A binder for the [ribosomal protein bS18]-alanine N-acetyltransferase of Thermodesulfobacteriota faces a mixed chemical problem. The site sets aromatic and aliphatic side chains among acidic and basic ones, so a partner has to cover nonpolar surface without leaving charges buried and unpaired. Here a script mutated a 66-residue helical minibinder, and each mutant was built on and compared with the best design so far, the current lead. Binding was never measured, and every structure and effect described came from a structure prediction model.

Target sequence: MKWCLRQMTASDLPQVVAIERSCYPQPWSVDLFQREFDNPLAQLFVCACQDDVIGYLCLWNIAGEVEIHNVATSPQWQRKGVAALLMQALWDYIDKHQIVDRAFLEVRCSNHAAIHLYEKHLFRVTDCRKGYYSNGDGEDALLMCWQRTMD

Starting binder: VVVRAYDEAYVEYLQRLLEIYPELSGLGRDRVRAKISVFREYFRENVFTKSPEEILADVVERMARV

Backbone model:
């Protein structure tokens, strides 16, 4: 069965929101996703298997800095290469938009699978923010950054 | 693998910031980056202690100075 990468459409949102709710204890609202379609800085991608959304990637491009906001894989499809395919959507975007010279994200320090995924894709840890996710009692965040190399 | 790097509040306030500060789209790259850095740092340091309205008002004021 062939998986495809494409831009997210409004018709994808019921499935995207279902994945979001299954993956995160504090999921993004449908309203937030809908506002992203009106935002010219936002780029929203899905990985689909025929009519099924199996993963998505949400990013913003702010003056050539890509800020990666959300990467998720449907629970049934996790550990099957969907995240790597979503990273290919990121690289296709970066290759097409040569103005982009860095990309970054923040990730919980305990999310070792995500950290290893990003390290495989040339992201590096550049900062650690202690207690970032709640008033000093929460988990630390790692800032991970990719930077375009100069020839 | 699942990674949600940013809570809804961060993304929502970034959206609202672009609505209330539309001249960002006409600025050069270095200025846009400098102004957005102000938002990122201010949000990070104040999200647990200040209201949304305080954060956005303070950010807009500080962005005007860079």
């Amino acid at each position: 069965m062939k998986w495809c990468l494409r831009q997210m459409t409004a018709s994808d949102l019921p499935q995207v929101v279902a994945i979001e709710r299954s993956c995160y204890p504090q999921p993004w609202s449908v309203d937030l996703f809908q506002r992203e379609f009106d935002n010219p800085l936002a780029q929203l991608f899905v990985c689909a298997c025929q009519d099924d959304v199996i993963g998505y990637l949400c990013l913003w491009n702010i003056a050539g800095e890509v800020e990666i906001h959300n990467v998720a894989t449907s629970p049934q499809w996790q550990r099957k290469g969907v995240a790597a395919l979503l990273m290919q959507a990121l690289w296709d975007y970066i290759d097409k938009h040569q103005i982009v010279d860095r990309a970054f994200l923040e990730v919980r320090c305990s999310n070792h699978a995500a950290i290893h995924l990003y390290e495989k894709h040339l992201f590096r840890v550049t900062d650690c923010r202690k207690g970032y996710y709640s008033n000093g009692d929460g988990e630390d965040a790692l800032l991970m950054c990719w930077q375009r190399t100069m020839d | 693998v699942v990674v949600r790097a940013y809570d809804e509040a961060y993304v929502e306030y970034l959206q609202r910031l672009l609505e209330i500060y539309p001249e960002l789209s006409g600025l050069g790259r270095d200025r846009v980056r400098a102004k957005i850095s102000v938002f990122r740092e201010y949000f990070r340091e104040n999200v647990f202690t200040k209201s949304p309205e305080e954060i956005l008002a303070d950010v807009v004021e500080r962005m005007a100075r860079v």

The first mutant combined R4→M, Y6→K and R33→H, and its predicted interface was far less stable. In the starting binder, R4 formed a salt bridge with target E20 and lay against target Y24 and W28. Binder Y6 rested on the target strand around H69, and binder R33 paired with target D101. The mutant could not be placed reliably on the target, so the loss could not be traced to any one residue.

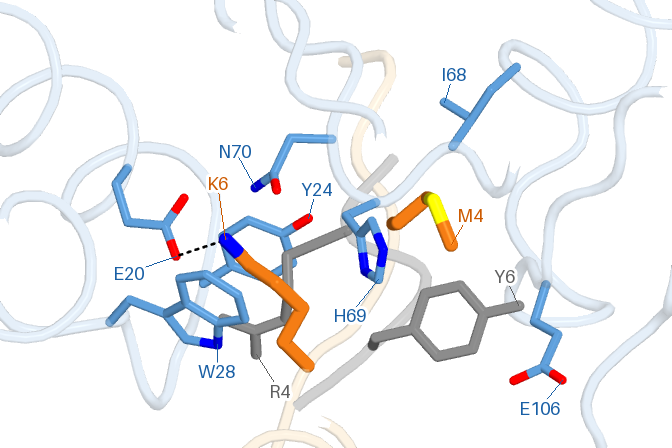
Binder mutations R4→M and Y6→K near target E20, Y24, W28 and H69, with old side chains in gray, new ones in orange and target residues in blue. The close-ups each come from a single predicted structure, whose polar contacts are dashed; the text goes by what most predictions agree on, which may be fewer bonds.

V2→M with V11→N was likely to be highly detrimental to binding. Binder V2 had touched target C23, Y24 and Q78, while V11, in the first helix, had sat against target W28, L32 and H69. Again no trustworthy pose emerged. A polar amide may have suited that largely nonpolar patch poorly, but the lengthened side chain at position 2 could also have contributed.

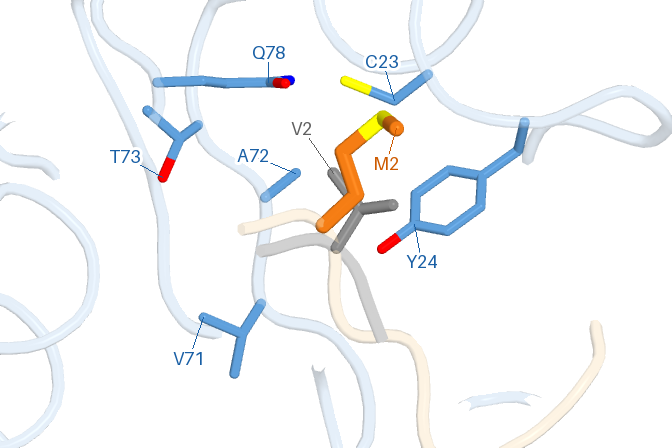
Binder mutation V2→M near target C23, Y24 and Q78.

The calculations indicated that V2→S, L14→G and F48→E together favored complex formation. Binder S2 stayed beside target C23 and Y24 and added a hydrogen bond to the backbone of target T73. Binder E48 hydrogen-bonded to target S134, which the phenylalanine had only leaned against, while G14 gave up most of the leucine's contact with target W60. The new polar bonds may have outweighed the lost packing. All three mutations entered the current lead.

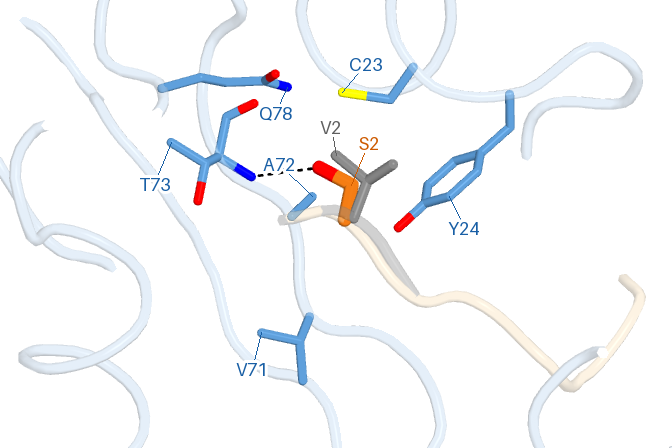
Binder mutation V2→S near target C23, Y24 and T73.

When R4→S was introduced alone, predicted binding weakened sharply. Serine remained in touch with target Y24, but the salt bridge to target E20, the contacts with target W28 and N70, and a hydrogen bond to the backbone of target Q26 all disappeared. Arginine offers a long stalk that can lie along aromatic rings and a charged tip that can reach a carboxylate, and this site appeared to reward that combination.

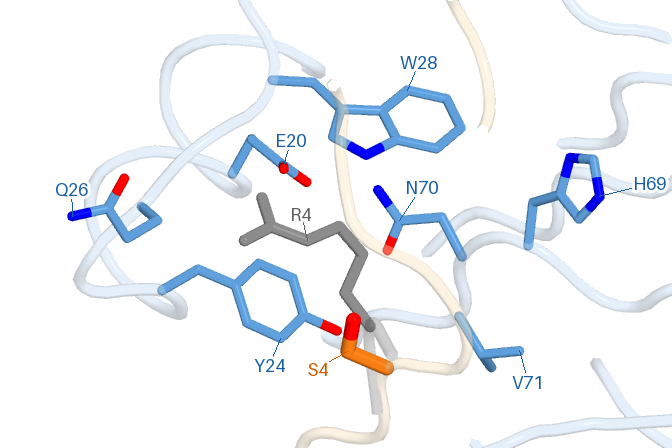
Binder mutation R4→S near target E20, Y24, Q26 and W28.

After A5→V and Y10→N, the modelled interface was much less stable. Binder V5 spread from target E106 onto I68, H69 and L105. Binder N10 hydrogen-bonded to target Y132 but lost the tyrosine's packing and hydrogen bond with target E67, and binder Y6 also left E67 and I68. The branched valine may have crowded the target strands, or the missing ring may have been the costlier change.

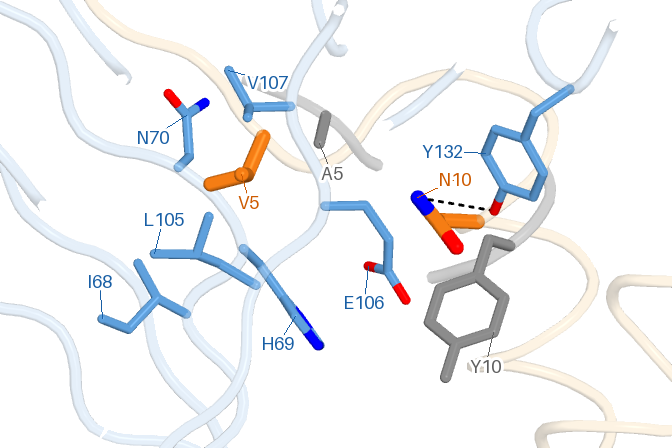
Binder mutations A5→V and Y10→N near target I68, H69, E106 and Y132.

Y6→N with R29→K was probably neutral for binding, and the current lead stayed as it was. Binder N6 traded the ring's packing around target E67, I68, H69 and E106 for hydrogen bonds to target H69 and Y132. Binder K29 lost a hydrogen bond to the backbone of target I99 but preserved the salt bridge with target D101. An aromatic ring at position 6 thus seemed dispensable, at least when polar contacts replaced it.

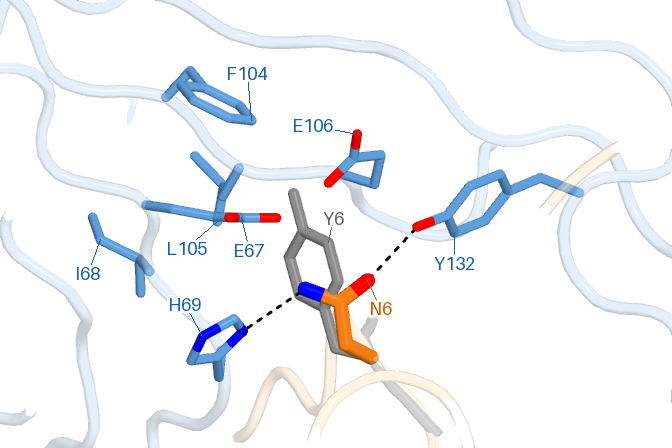
Binder mutation Y6→N near target E67, H69, E106 and Y132.

According to the calculations, I36→M favored formation of the complex. Isoleucine, in the binder's third helix, had touched target I62, whereas the longer, flexible methionine reached target W60 as well. Binder Y10 also settled against W60. Better coverage of this hydrophobic patch plausibly outweighed the loss of the links from binder R40 to target E65 and from binder E48 to target S134. M36 was carried forward.

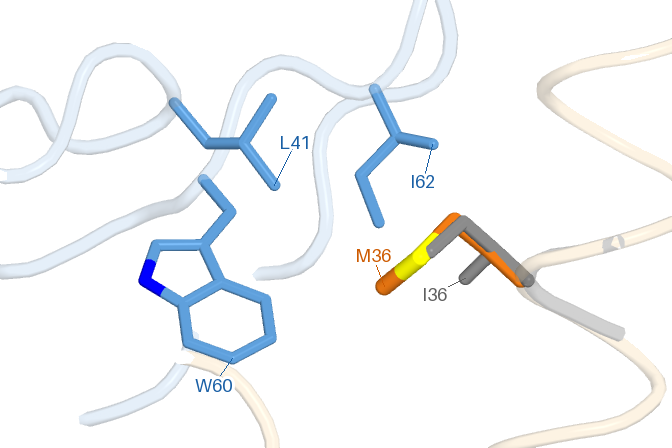
Binder mutation I36→M near target L41, W60 and I62.

With R4→A, L18→I and R33→K, binding was expected to weaken greatly. Binder A4 only grazed the target and could not pair with target E20. Binder I18 added target P40 to its contact with L41, and K33 kept the salt bridge to target D101 but lost the hydrogen bond to the backbone of target A63. Since shortening R4 had been very damaging by itself, the alanine was the likeliest cause.

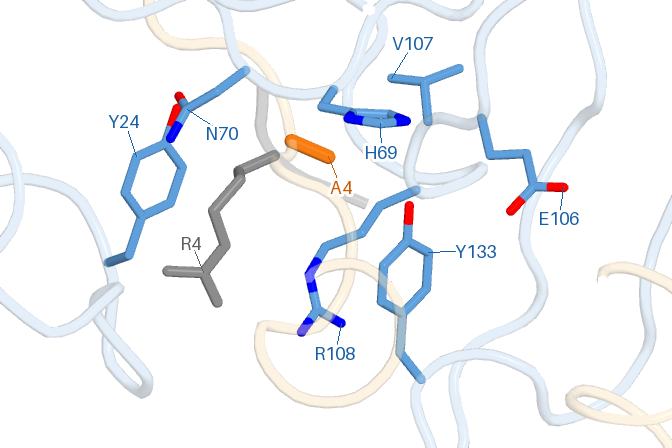
Binder mutation R4→A near target Y24, H69, N70 and E106.

The interface after E41→K and E48→R was plausibly as stable as before, and neither mutation was kept. Reversing the charge at binder position 41 removed a salt bridge to target R129. However, binder R48 found the backbone of target G131, and binder R40 regained its pairing with target E65. These exchanges may have balanced, or the original bridge may have contributed little.

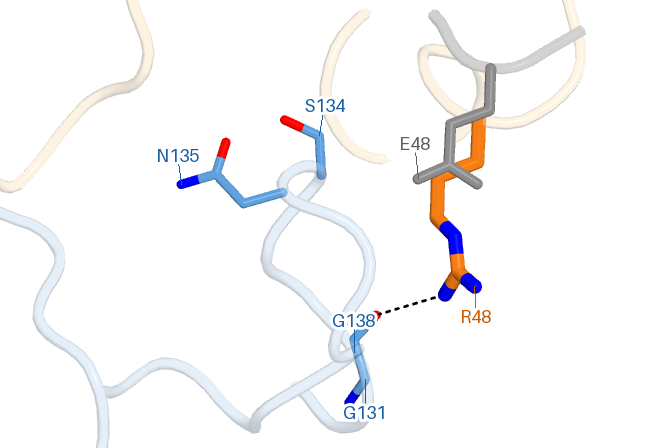
Binder mutation E48→R near target G131, S134 and N135.

V1→M with S25→L was likely beneficial for binding. Serine 25, in the binder's second helix, had made no lasting contact, whereas leucine lay against target P40 and L41. The binder's N-terminus also rearranged: M1 left the valine's place by target T73, A113 and A114 and only brushed the loop around target N135, S2 hydrogen-bonded to target Q26, and R4 to target N70. The added hydrophobic contact was an attractive explanation, though it could not be separated from this rearrangement. Both mutations joined the current lead.

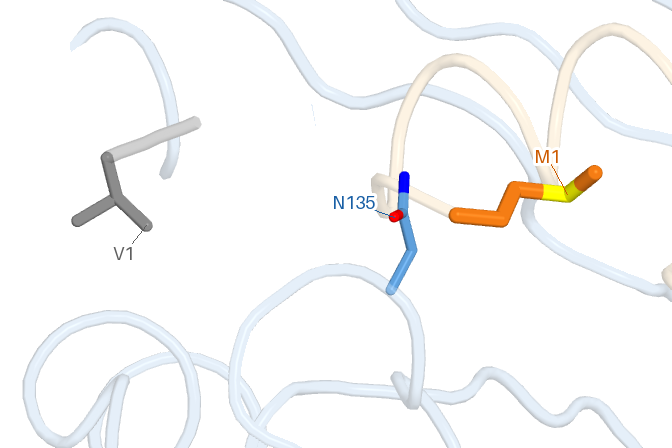
Binder mutation V1→M near target N135, with the old binder laid onto the new pose.

The calculations found E12→Y with E19→R neutral toward complex formation, so the current lead was unchanged. Binder Y12 lay against target R35, which the glutamate had scarcely reached, while R19 lost the salt bridge that E19 had made with the same residue. An aromatic ring can interact favorably with arginine, so one contact may have stood in for the other.

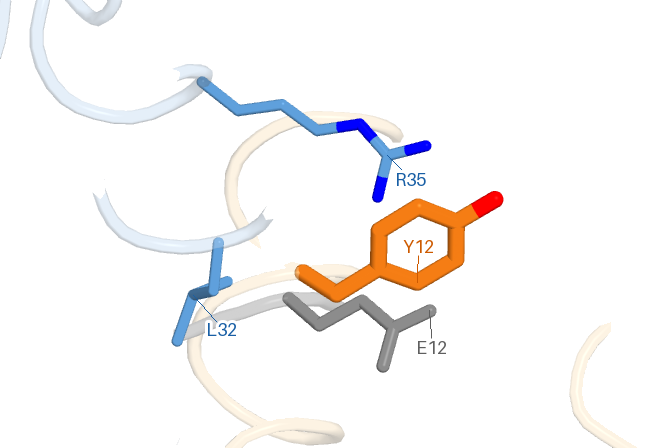
Binder mutation E12→Y near target L32 and R35.

On introducing E48→D, predicted binding stayed about the same. The shorter acid hydrogen-bonded to target S134, which the glutamate by then only skimmed. A hydrogen bond at the edge of an interface competes with water, which may be why this one brought no clear gain. The current lead kept E48.

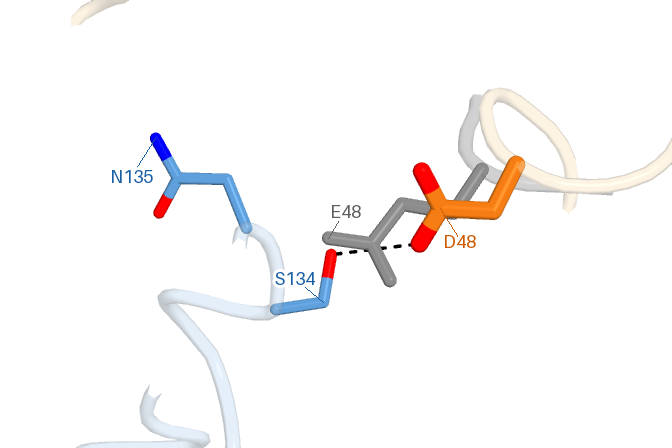
Binder mutation E48→D near target S134 and N135.

R33→S with R44→F gave a plausibly less stable interface. Binder S33 hydrogen-bonded to target E65 but lost the arginine's salt bridge to target D101 and its hold on the loop at target A63 and G64. Binder F44 removed a close approach of like charges with target R129 and touched target Y132, and the whole binder shifted. The loss at position 33 may have outweighed any electrostatic relief, although neither mutation was tested alone.

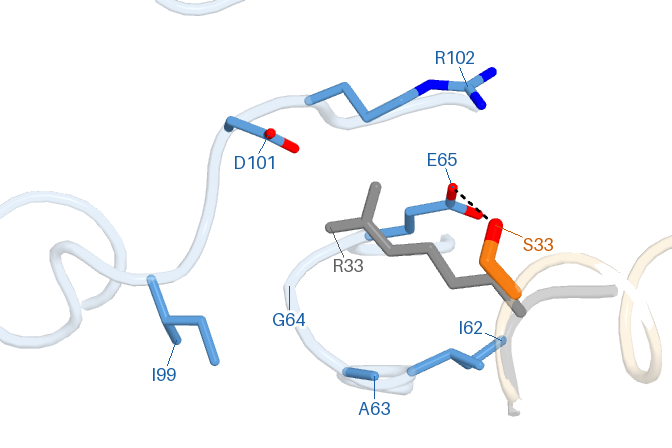
Binder mutation R33→S near target A63, G64, E65 and D101.

R29→P with E48→G was likely neutral for binding and was not retained. Proline gave up the salt bridge from binder R29 to target D101 and its hydrogen bonds to the backbones of target A63 and I99. Binder G48 made no persistent contact, and the pose shifted. The lost contacts did not explain so little change, but the result suggested that neither side chain was essential.

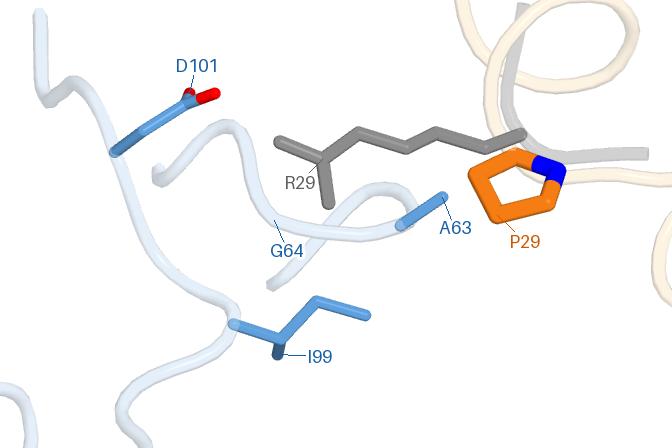
Binder mutation R29→P near target A63, I99 and D101.

In the calculations, D7→S with E8→Q neither favored nor disfavored the complex, leaving the current lead in place. Binder S7, like the aspartate, hardly reached target W28. Binder Q8 kept the glutamate's contacts with target W28, L32 and the S29 backbone, and added a hydrogen bond to the S29 side chain. Position 8 apparently had no need of a negative charge.

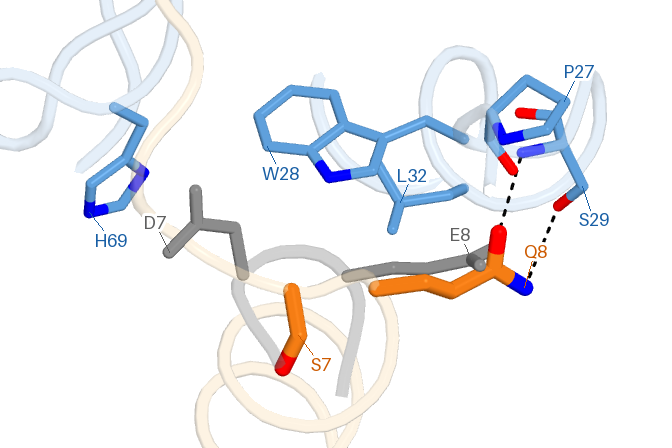
Binder mutations D7→S and E8→Q near target W28, S29 and L32.

When Y6→W, Y10→L and E12→D were introduced, modelled binding became far weaker. The pose shifted, and binder W6 lay against target W60, E67 and H69, the residues that binder Y10 had covered. L10 made no stable contact and could not replace the tyrosine's hydrogen bond to target E67. A new salt bridge from binder D12 to target R35 did not make up the difference. As with Y10→N, losing the tyrosine accompanied a large decline, though the bulky tryptophan may have shared the blame.

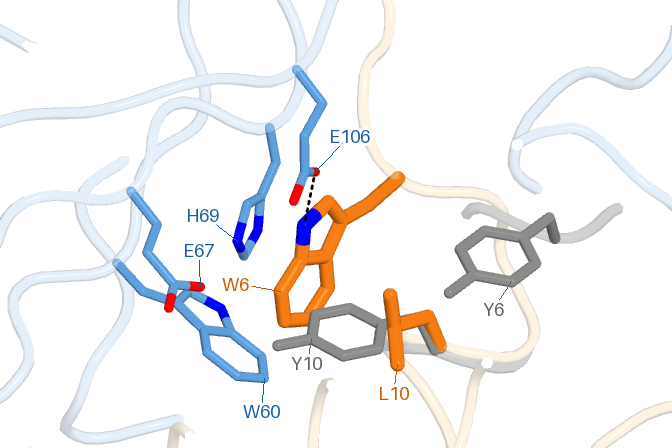
Binder mutations Y6→W and Y10→L near target W60, E67 and H69, with the old binder laid onto the new pose.

After D7→Q and V32→L, the interface was plausibly more stable. Binder L32 moved its contact from target A63 to the more hydrophobic I62, while Q7 made only glancing contacts, now including target E106. Binder R44 also ceased to crowd the like charge of target R129. Better packing at I62 or removal of an acid near E106 could each have helped, and both mutations passed into the current lead.

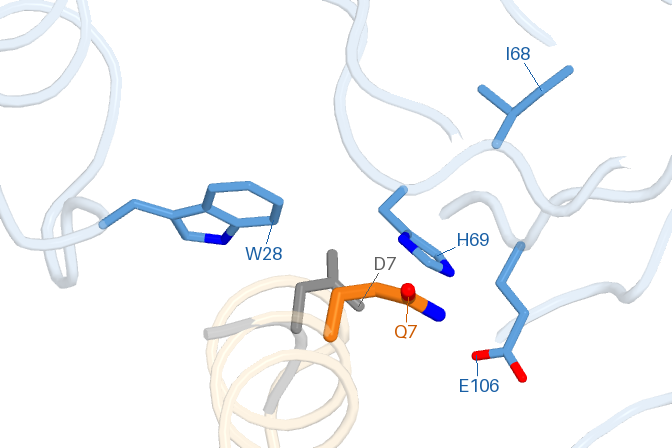
Binder mutation D7→Q near target W28, I68, H69 and E106.

Q7→R, E8→I and G26→K were together likely to be neutral for binding and were not adopted. Binder R7 formed a salt bridge with target E106 but also approached target R129, so attraction and repulsion may have offset each other. Binder I8 kept contact with target W28 while exchanging L32 for Q26, and K26, like the glycine before it, did not engage the target.

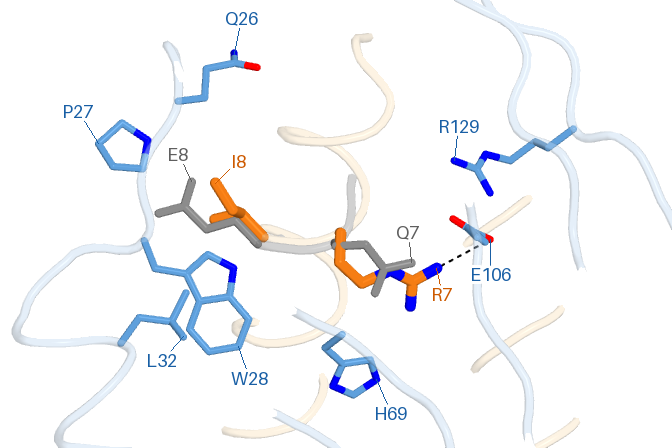
Binder mutations Q7→R and E8→I near target Q26, W28, E106 and R129.

The best design overall therefore carried V1→M, V2→S, D7→Q, L14→G, S25→L, V32→L, I36→M and F48→E. It was predicted to bind far better than the starting binder, with a confidently modelled interface.

Final binder: MSVRAYQEAYVEYGQRLLEIYPELLGLGRDRLRAKMSVFREYFRENVETKSPEEILADVVERMARV

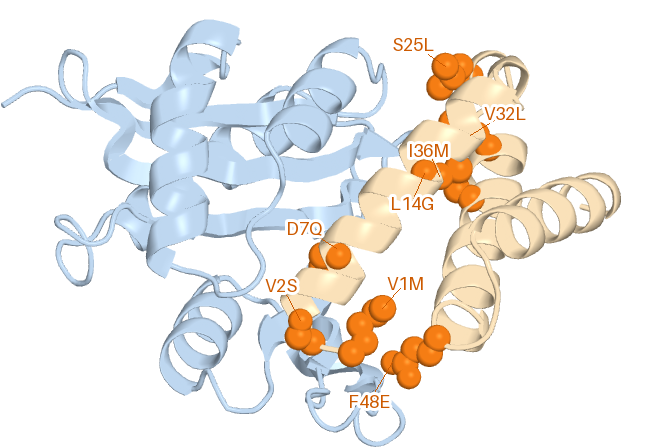
The final complex, with the target in pale blue, the binder in pale orange and side chains that differ from the start as orange spheres.

For this target, the predictions favored an interface carried by the binder's first and third helices. The clearest preference was for arginine at binder position 4, pairing with target E20 and lying against target Y24. Methionine at position 36, beside target I62, was the one gain traced to a single mutation. Leucines at binder positions 32 and 25, covering target I62 and the P40–L41 loop, each arrived with a partner mutation but fitted the same pattern of fuller hydrophobic coverage.

Less directly, the predictions favored keeping binder Y10 against target W60, E67 and H69, a nonpolar residue at position 11 against target W28 and L32, and R33 reaching target D101 and the A63–G64 backbone. Every mutant that replaced one of these fared worse, though always with other changes present. Binder positions 7, 8, 29 and 48 tolerated varied side chains, and extra polar contacts there gave no dependable gain. The changes to avoid were shortening R4 above all, and then removing the ring at position 10, making position 11 polar or giving up the arginine at position 33.